# Side-chain swaps in a minibinder against a HEPN domain protein

A lone phenylalanine stood out at the binding site of the target, a RiboL-PSP-HEPN domain-containing protein from Sphingomonadaceae. It sat on a helix rich in basic residues, near the N-terminus and a loop with exposed backbone.

Target sequence: MTRDDVLAATGEAVVAAQQLADHVERLRGSMDRALPTTGDAIVRWRDEERERPHALLRMFDRLYDLTSRKLFRGLLFLSGKTIAGLSAQNQFRRVEALGGIASAERWIELAATRNVLAHDDPTRPVEQAARANLAWREFIDLIAGTRQTISLLRTEGLIS

Starting binder, 85 residues: MARKITKEELEKIDETLEENAEWLEKNNLTLEDIGFTPEQIERKGVLIFAYGPGSDPEEADPEDMQAYADLVELLKKKVEEAKKQ

Computed backbone of the complex, before any changes:
């Protein structure tokens, strides 16, 4: 893999992340009346309503991964910022310093949320409701950070 | 011909990278400070972008995966040398 390959992959990731963020924003908006929910309410949901929280969880994971692995790494490399390693705190602070995200600390919280959502699959309705509510709340800042990083990549001329 | 690196091996390589990079950060040292050339730094950045933590080794070019492993080992050696000073 070469420097030009990183440029191309970052550009592809920008298109994918923009499309995913737009899709998630629409999905999130379609759930405005259903979320936040409770364990008592979620057991009464129809099948269609139950599928939307699962889609949210998958899209949270995908958007977080695409943003943190491709957009942030691409931004740091293409702007000439050396990344010695993959310390999450150091990478997020450098992205913040460049203006890619508003807060590295907030992104660390999003990383913790992603881990909870990716590795827990509770069977109790109260826990299922809590996961859906968490993803619902946390998506606002995930989308905002993704869009801010995309905007920086474009305005600095780092991608086409 | 470079051999495939298993997912378990990649996880160990990623852990080695993180540990040594964290030490550099805590001590306010750069890759240049421990003797990486500009070419090594750029090559490392490309390989971390492509194959760093969260990457799937099944989709990777074996030669690039070996180069990634070699650069992480070089980082480890340079950090060990720096700790002795």
């Amino acid at each position: 893999m070469t420097r030009d390959d990183v440029l191309a992959a970052t550009g592809e990731a920008v298109v994918a992340a923009q499309q995913l963020a737009d899709h998630v924003e629409r999905l999130r908006g379609s759930m405005d009346r259903a979320l936040p929910t409770t364990g008592d309410a979620i057991v009464r949901w129809r099948d269609e309503e139950r599928e939307r929280p699962h889609a949210l969880l998958r899209m949270f994971d995908r958007l977080y991964d695409l943003t943190s692995r491709k957009l942030f790494r691409g931004l740091l490399f293409l702007s000439g910022k050396t990344i010695a390693g993959l310390s999450a705190q150091n990478q997020f602070r450098r992205v913040e310093a460049l203006g890619g995200i508003a807060s590295a600390e907030r992104w660390i919280e999003l990383a913790a949320t992603r881990n909870v959502l990716a590795h827990d699959d509770p069977t109790r309705p109260v826990e299922q409701a809590a996961r859906a509510n968490l993803a619902w709340r946390e998506f606002i800042d995930l989308i905002a950070g993704t869009r801010q990083t995309i905007s920086l990549l474009r305005t600095e001329g780092l991608i086409s | 011909m470079a051999r495939k690196i298993t997912k378990e091996e990649l996880e160990k390589i990623d852990e080695t990278l993180e540990e040594n990079a964290e030490w550099l950060e805590k001590n306010n040292l750069t890759l240049e400070d421990i003797g990486f050339t500009p070419e090594q730094i750029e090559r490392k950045g490309v390989l971390i972008f492509a194959y760093g933590p969260g990457s799937d080794p099944e989709e990777a070019d074996p030669e690039d995966m070996q180069a990634y492993a070699d650069l992480v080992e070089l980082l480890k050696k340079k950090v060990e040398e720096a700790k002795k000073q």

All structures and outcomes here were computed rather than measured, and real binding may differ. Every swap was made in the binder, on the parent sequence, meaning the best design so far.

Variant 1. In helix 2, p.Lys44Glu replaced a lysine hydrogen-bonded to the backbone of target Ala84, and p.Phe49Leu a ring lying against target Val6, Ala9, Lys70, Arg73 and Gly74. Against the parent sequence, predicted binding was weaker. Leucine reached target Phe77 and Ile83 but left Ala9, Lys70 and Gly74, Glu44 lacked the hydrogen bond, and the binder shifted. Either loss could have been responsible.

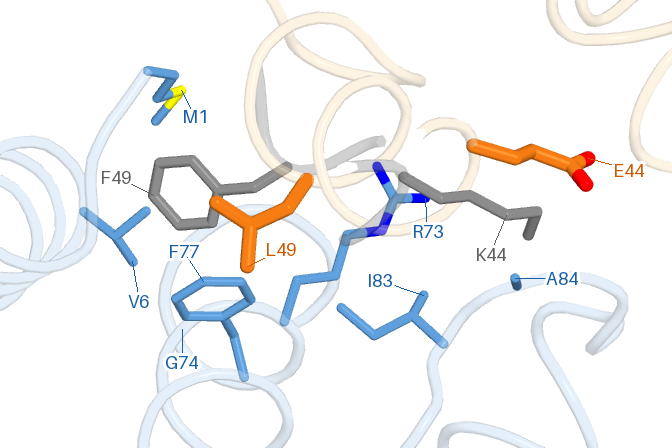
Swaps p.Phe49Leu and p.Lys44Glu, old side chains gray and new ones orange, with target residues including Val6, Phe77 and Ala84 in blue. Dashes in these pictures mark polar contacts in a single prediction; some don't hold up in repeat predictions, and the text doesn't count them.

Variant 2. In helix 2, p.Val46Ile altered a contact with target Met1, Thr2, Val6 and Phe77, and p.Ile48Val one with Leu86; in helix 3, p.Asp64Glu lengthened an acid bonded to the Met1 backbone. With these applied, modelled binding went up, and all three were kept. Ile46 retained its partners, Val48 met target Ile83 and Ala84 while its backbone bonded to Arg73, and Glu64 added packing against Met1. Together they probably made a snugger fit.

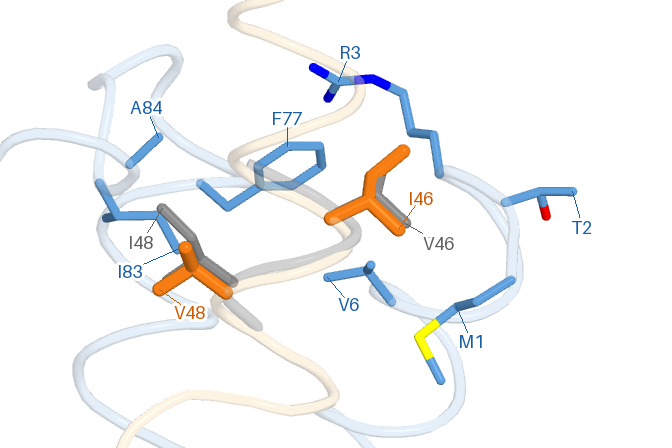
Swaps p.Val46Ile and p.Ile48Val beside target Met1, Val6, Phe77 and Ile83.

Variant 3. Swap p.Glu18Lys reversed a helix 1 charge that touched target Ser87 and bonded to the Ala88 backbone, while p.Gly45Ala enlarged a helix 2 residue grazing target Phe77, Ile83 and Ala84. As a result, predicted affinity decreased sharply. Ala45 rested on Phe77, but Lys18 had no stable partner and binder Glu25 lost contacts with Ser87, suggesting a loosened hold on the loop.

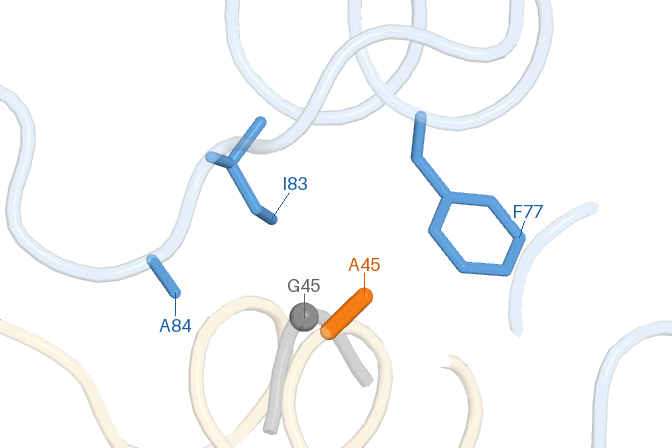
Swap p.Gly45Ala beside target Phe77, Ile83 and Ala84.

Variant 4. Here p.Glu18Asp shortened the same acid, p.Glu25Ser changed a helix 1 partner of target Ser87 and Asn90, and p.Ala50Ser a helix 2 contact with target Met1. Computed binding was far weaker than the parent's. Asp18 lost steady contact, Ser25 bonded only to Asn90, and Ser50 stayed on Met1. Reach probably mattered, even though binder Glu22 picked up Ser87.

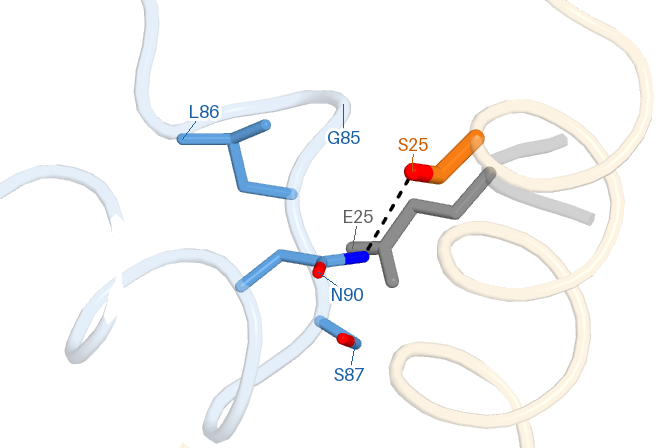
Swap p.Glu25Ser beside target Ser87 and Asn90.

Variant 5. Swap p.Glu25Ala removed the acid bonded to target Ser87, p.Val48Ile restored isoleucine beside target Ile83 and Ala84, and p.Phe49Val removed the ring between the target helices. Once these were applied, expected binding dropped steeply. Ile48 still packed, but Ala25 only brushed target Asn90, and Val49 missed Met1, Ala9 and Gly74. Both smaller residues likely left gaps.

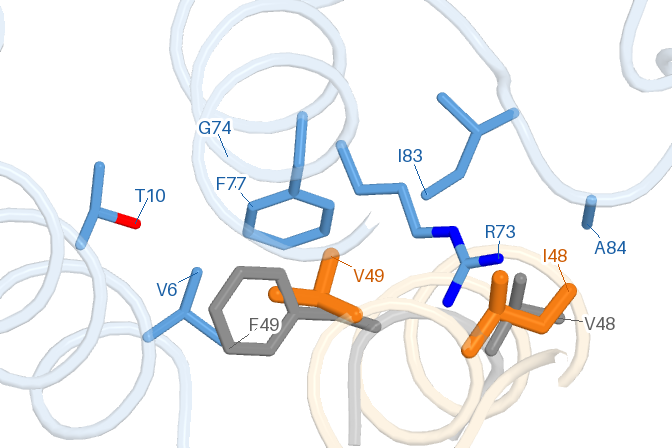
Swaps p.Phe49Val and p.Val48Ile near target Val6, Arg73 and Ile83.

Variant 6. In helix 2, p.Arg43Ala removed a side chain bonded to the target Met1 backbone, while p.Val48Asn and p.Phe49Ser replaced hydrophobic contacts around target Ile83 and Val6. Predicted affinity decreased greatly as a result. The binder could not be placed reliably, plausibly because so much nonpolar surface had gone.

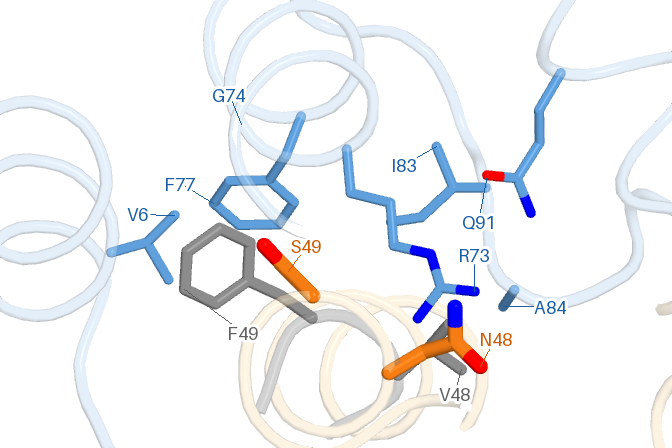
Swaps p.Phe49Ser and p.Val48Asn near target Val6, Arg73 and Ile83.

Variant 7. Also in helix 2, p.Glu42Gln neutralized a residue salt-bridged to target Arg3 and resting on Phe77, and p.Lys44Arg changed a contact with target Ala84. Relative to the parent sequence, modelled binding was weaker. Arg44 kept Ala84, whereas Gln42 lost the bridge and only skimmed Phe77, making it the likelier cause.

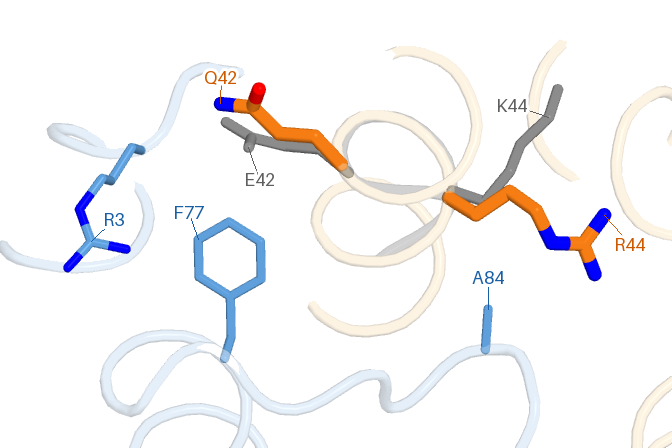
Swaps p.Glu42Gln and p.Lys44Arg with target Arg3, Phe77 and Ala84.

Variant 8. Swaps p.Leu17Ala, in helix 1, and p.Gly45Leu changed residues grazing target Ala84, and p.Phe49Ile replaced the ring against target Gly74. With these in place, computed binding went far down. No dependable arrangement emerged; crowding at position 45 or loss of the ring could explain it.

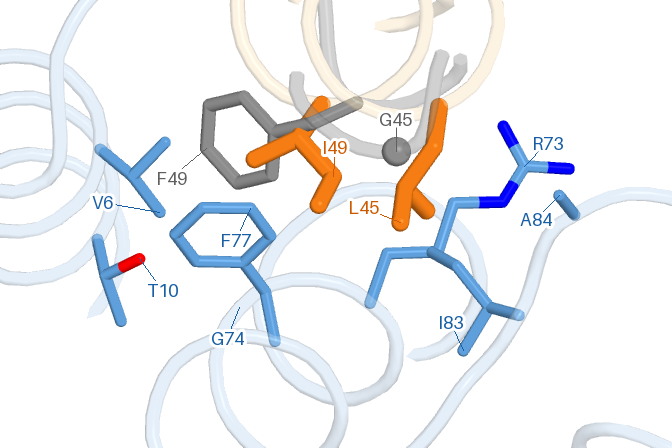
Swaps p.Phe49Ile and p.Gly45Leu near target Gly74, Phe77 and Ile83.

Variant 9. Swap p.Ala21Leu enlarged a helix 1 residue lying against target Gly85 and Leu86, and p.Gly52Asp altered a loop glycine just reaching target Arg73. As a result, expected affinity fell sharply. The docking became uncertain, perhaps because leucine needed more room or the binder loop needed glycine's flexibility.

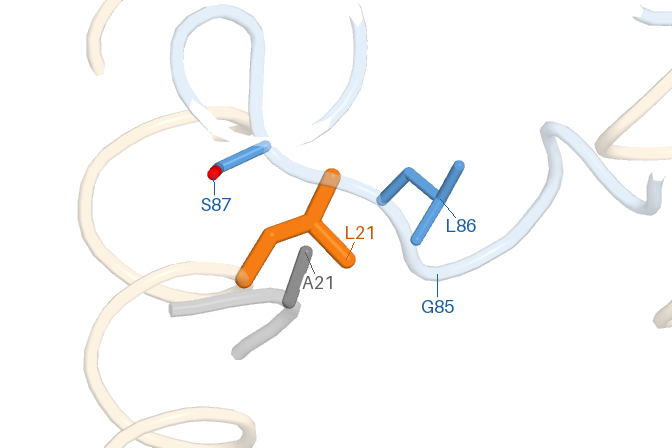
Swap p.Ala21Leu beside target Gly85, Leu86 and Ser87.

Variant 10. Here p.Glu25Trp replaced the partner of target Ser87 and Asn90, and p.Phe49Leu again replaced the ring against target Ala9 and Gly74. Predicted binding was much weaker than the parent's. There was no reliable complex to inspect, but two separate anchors had probably been disturbed at once.

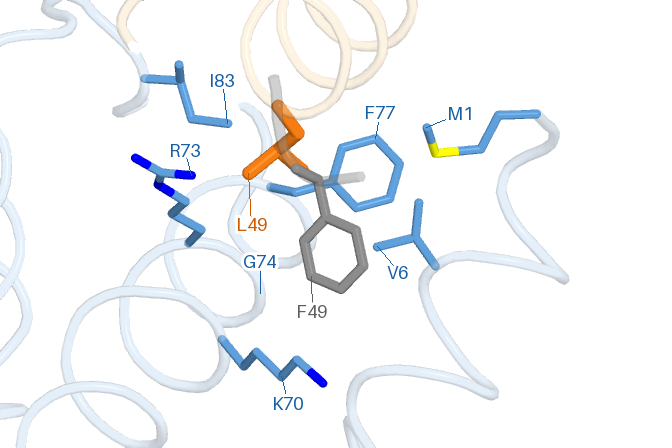
Swap p.Phe49Leu among target Val6, Arg73, Gly74 and Phe77.

Variant 11. Swap p.Leu17Tyr changed a residue that scarcely reached target Ala84, and p.Lys77Glu a helix 3 residue with no stable target contact. When both were applied, modelled binding went up, giving a new parent sequence. Tyr17 hydrogen-bonded to the backbone of target Ile83, Gly85 and Leu86, while Glu77 stayed unengaged. Those bonds offered a plausible reason, although a charge effect could not be excluded.

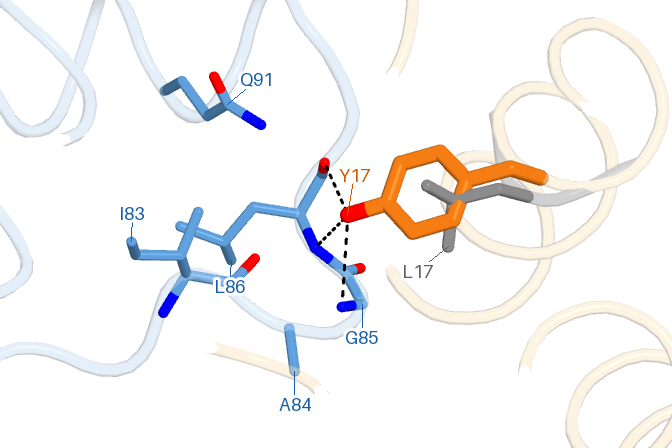
Swap p.Leu17Tyr beside target Ile83, Gly85 and Leu86.

Variant 12. Swap p.Tyr17Leu removed that loop-binding tyrosine, and p.Lys44Leu changed the contact with target Ala84. The resulting predicted affinity roughly held, and the parent was retained. Neither leucine made steady contact, while binder Arg43 regained its bond to target Met1. Either something compensated, or Tyr17 mattered less than its contacts suggested.

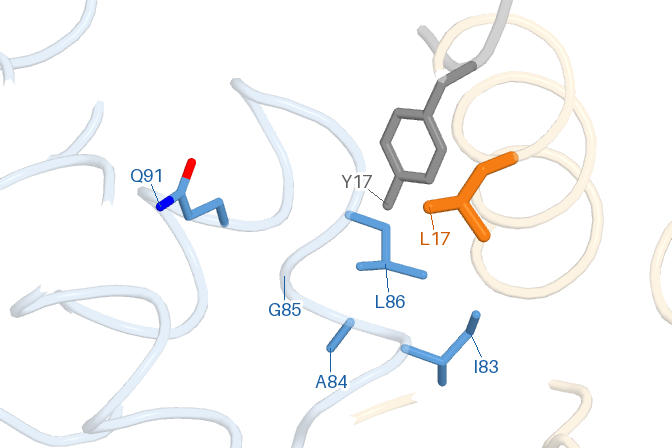
Swap p.Tyr17Leu beside target Ile83, Gly85 and Leu86.

Variant 13. Swap p.Glu25Asp shortened the acid bonded to target Ser87, and p.Ala50Leu enlarged the residue on target Met1. Against the parent sequence, computed binding was far weaker. Asp25 reached only target Asn90; Leu50 still touched Met1, but binder Glu64 lost its hydrogen bond there. Short reach and crowding were both plausible causes.

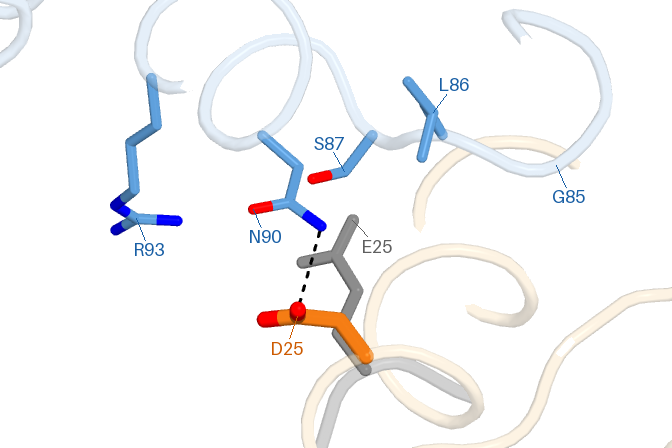
Swap p.Glu25Asp near target Ser87, Asn90 and Arg93.

Variant 14. In the binder loops, p.Leu31Gln changed a residue resting on target Ala84 and Gly85, and p.Ser55Trp one brushing target Arg69. With both applied, expected binding went down steeply. Gln31 kept its packing and added a bond to the Ala84 backbone, while Trp55 hardly engaged. The contacts did not explain the drop.

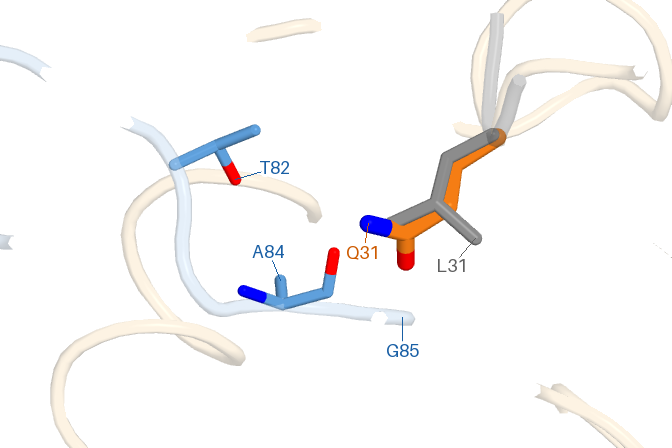
Swap p.Leu31Gln beside target Thr82, Ala84 and Gly85.

Variant 15. In helix 1, p.Ala21Phe replaced the methyl against target Gly85, Leu86 and Ser87, and p.Lys26Glu a residue without a stable partner. In consequence, predicted affinity decreased greatly. Phe21 still met the loop, but binder Tyr17 lost much of its hold there, suggesting that bulk at position 21 crowded its neighbor.

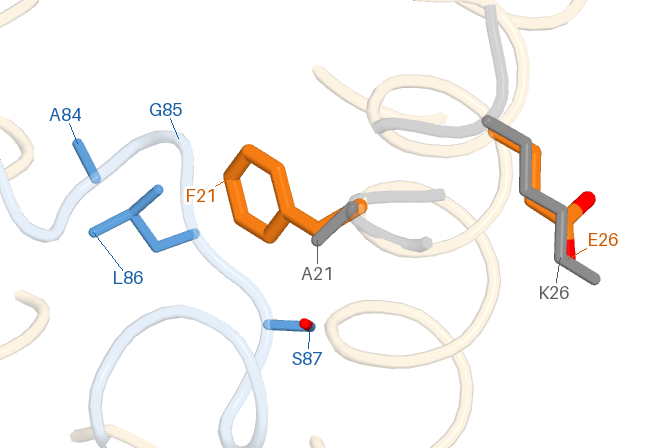
Swaps p.Ala21Phe and p.Lys26Glu with target Ala84 through Ser87.

Variant 16. Swap p.Glu42Arg reversed a charge that had no steady contact in this parent, and p.Ala50Thr added a branch beside target Met1. Modelled binding was much weaker than the parent's. Neither new residue engaged the target. Threonine may have fitted poorly, and arginine may have repelled target Arg3.

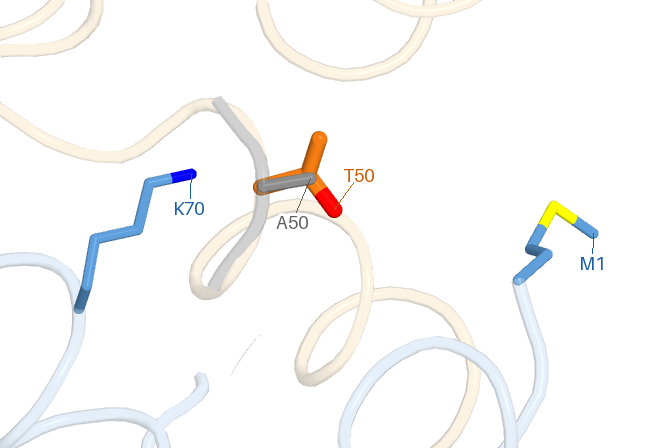
Swap p.Ala50Thr with target Met1 and Lys70.

Variant 17. Swap p.Glu18Lys again replaced the partner of target Ser87 and Ala88, and p.Phe49Tyr added a hydroxyl to the ring between the target helices. With these applied, computed binding fell a long way. Tyr49 kept its packing and bonded to target Thr10, but Lys18 disengaged and neighboring loop contacts thinned. Lysine seemed the likelier cause, though tyrosine was never tested alone.

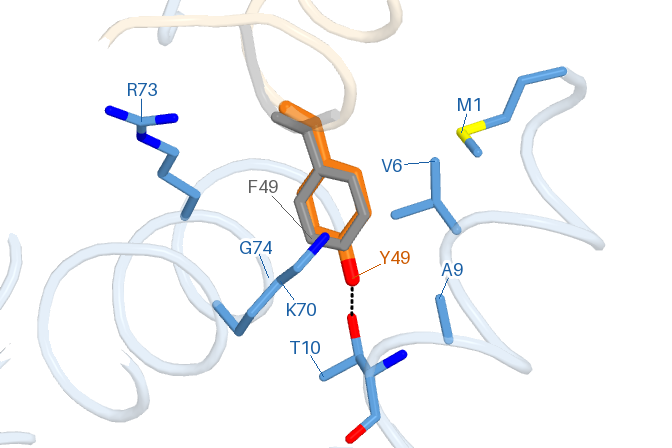
Swap p.Phe49Tyr among target Val6, Thr10, Arg73 and Gly74.

Variant 18. Swap p.Lys44Phe changed the residue on target Ala84, and p.Gly45Ser the glycine grazing target Phe77, Ile83 and Ala84. As a result, predicted affinity increased, and both were kept. Phe44 stayed on Ala84, while Ser45 packed against Phe77 and Ile83 and bonded to the backbone of Ile83 and Ala84. A small hydroxyl probably suited this narrow space, although Phe44 may have contributed.

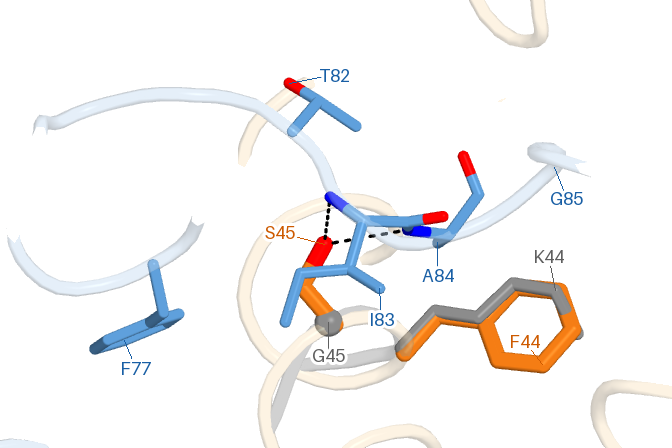
Swaps p.Gly45Ser and p.Lys44Phe beside target Phe77, Ile83 and Ala84.

Variant 18 was the best overall, with a confidently modelled interface and far stronger predicted binding than the start. It carried p.Leu17Tyr, p.Lys44Phe, p.Gly45Ser, p.Val46Ile, p.Ile48Val, p.Asp64Glu and p.Lys77Glu.

Final binder: MARKITKEELEKIDETYEENAEWLEKNNLTLEDIGFTPEQIERFSILVFAYGPGSDPEEADPEEMQAYADLVELLKEKVEEAKKQ

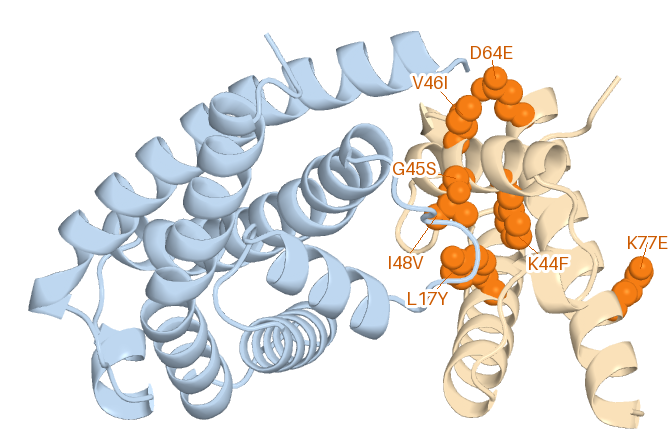
The whole final complex, target pale blue and binder pale orange, with side chains that differ from the start as orange spheres.

Because swaps always came in groups, each position's preference remained an inference. The predictions favored a hydrophobic face on binder helix 2: Phe49 between the target helices, Ile46 against target Met1, Val6 and Phe77, and Val48 and Phe44 by target Ala84. At the target's N-terminus they favored binder Glu42 near Arg3, with binder Arg43 and Glu64 holding the Met1 backbone.

Along the target loop, the predictions favored hydrogen-bonding side chains of suitable reach: glutamates at binder positions 18 and 25, serine at 45 and, less certainly, tyrosine at 17, with Leu31 packing alongside. They disfavored designs that shortened those glutamates, put positive charge at 18 or 42, enlarged Ala21 or Ala50, placed a bulky residue at 45, or traded the ring at 49 for something smaller.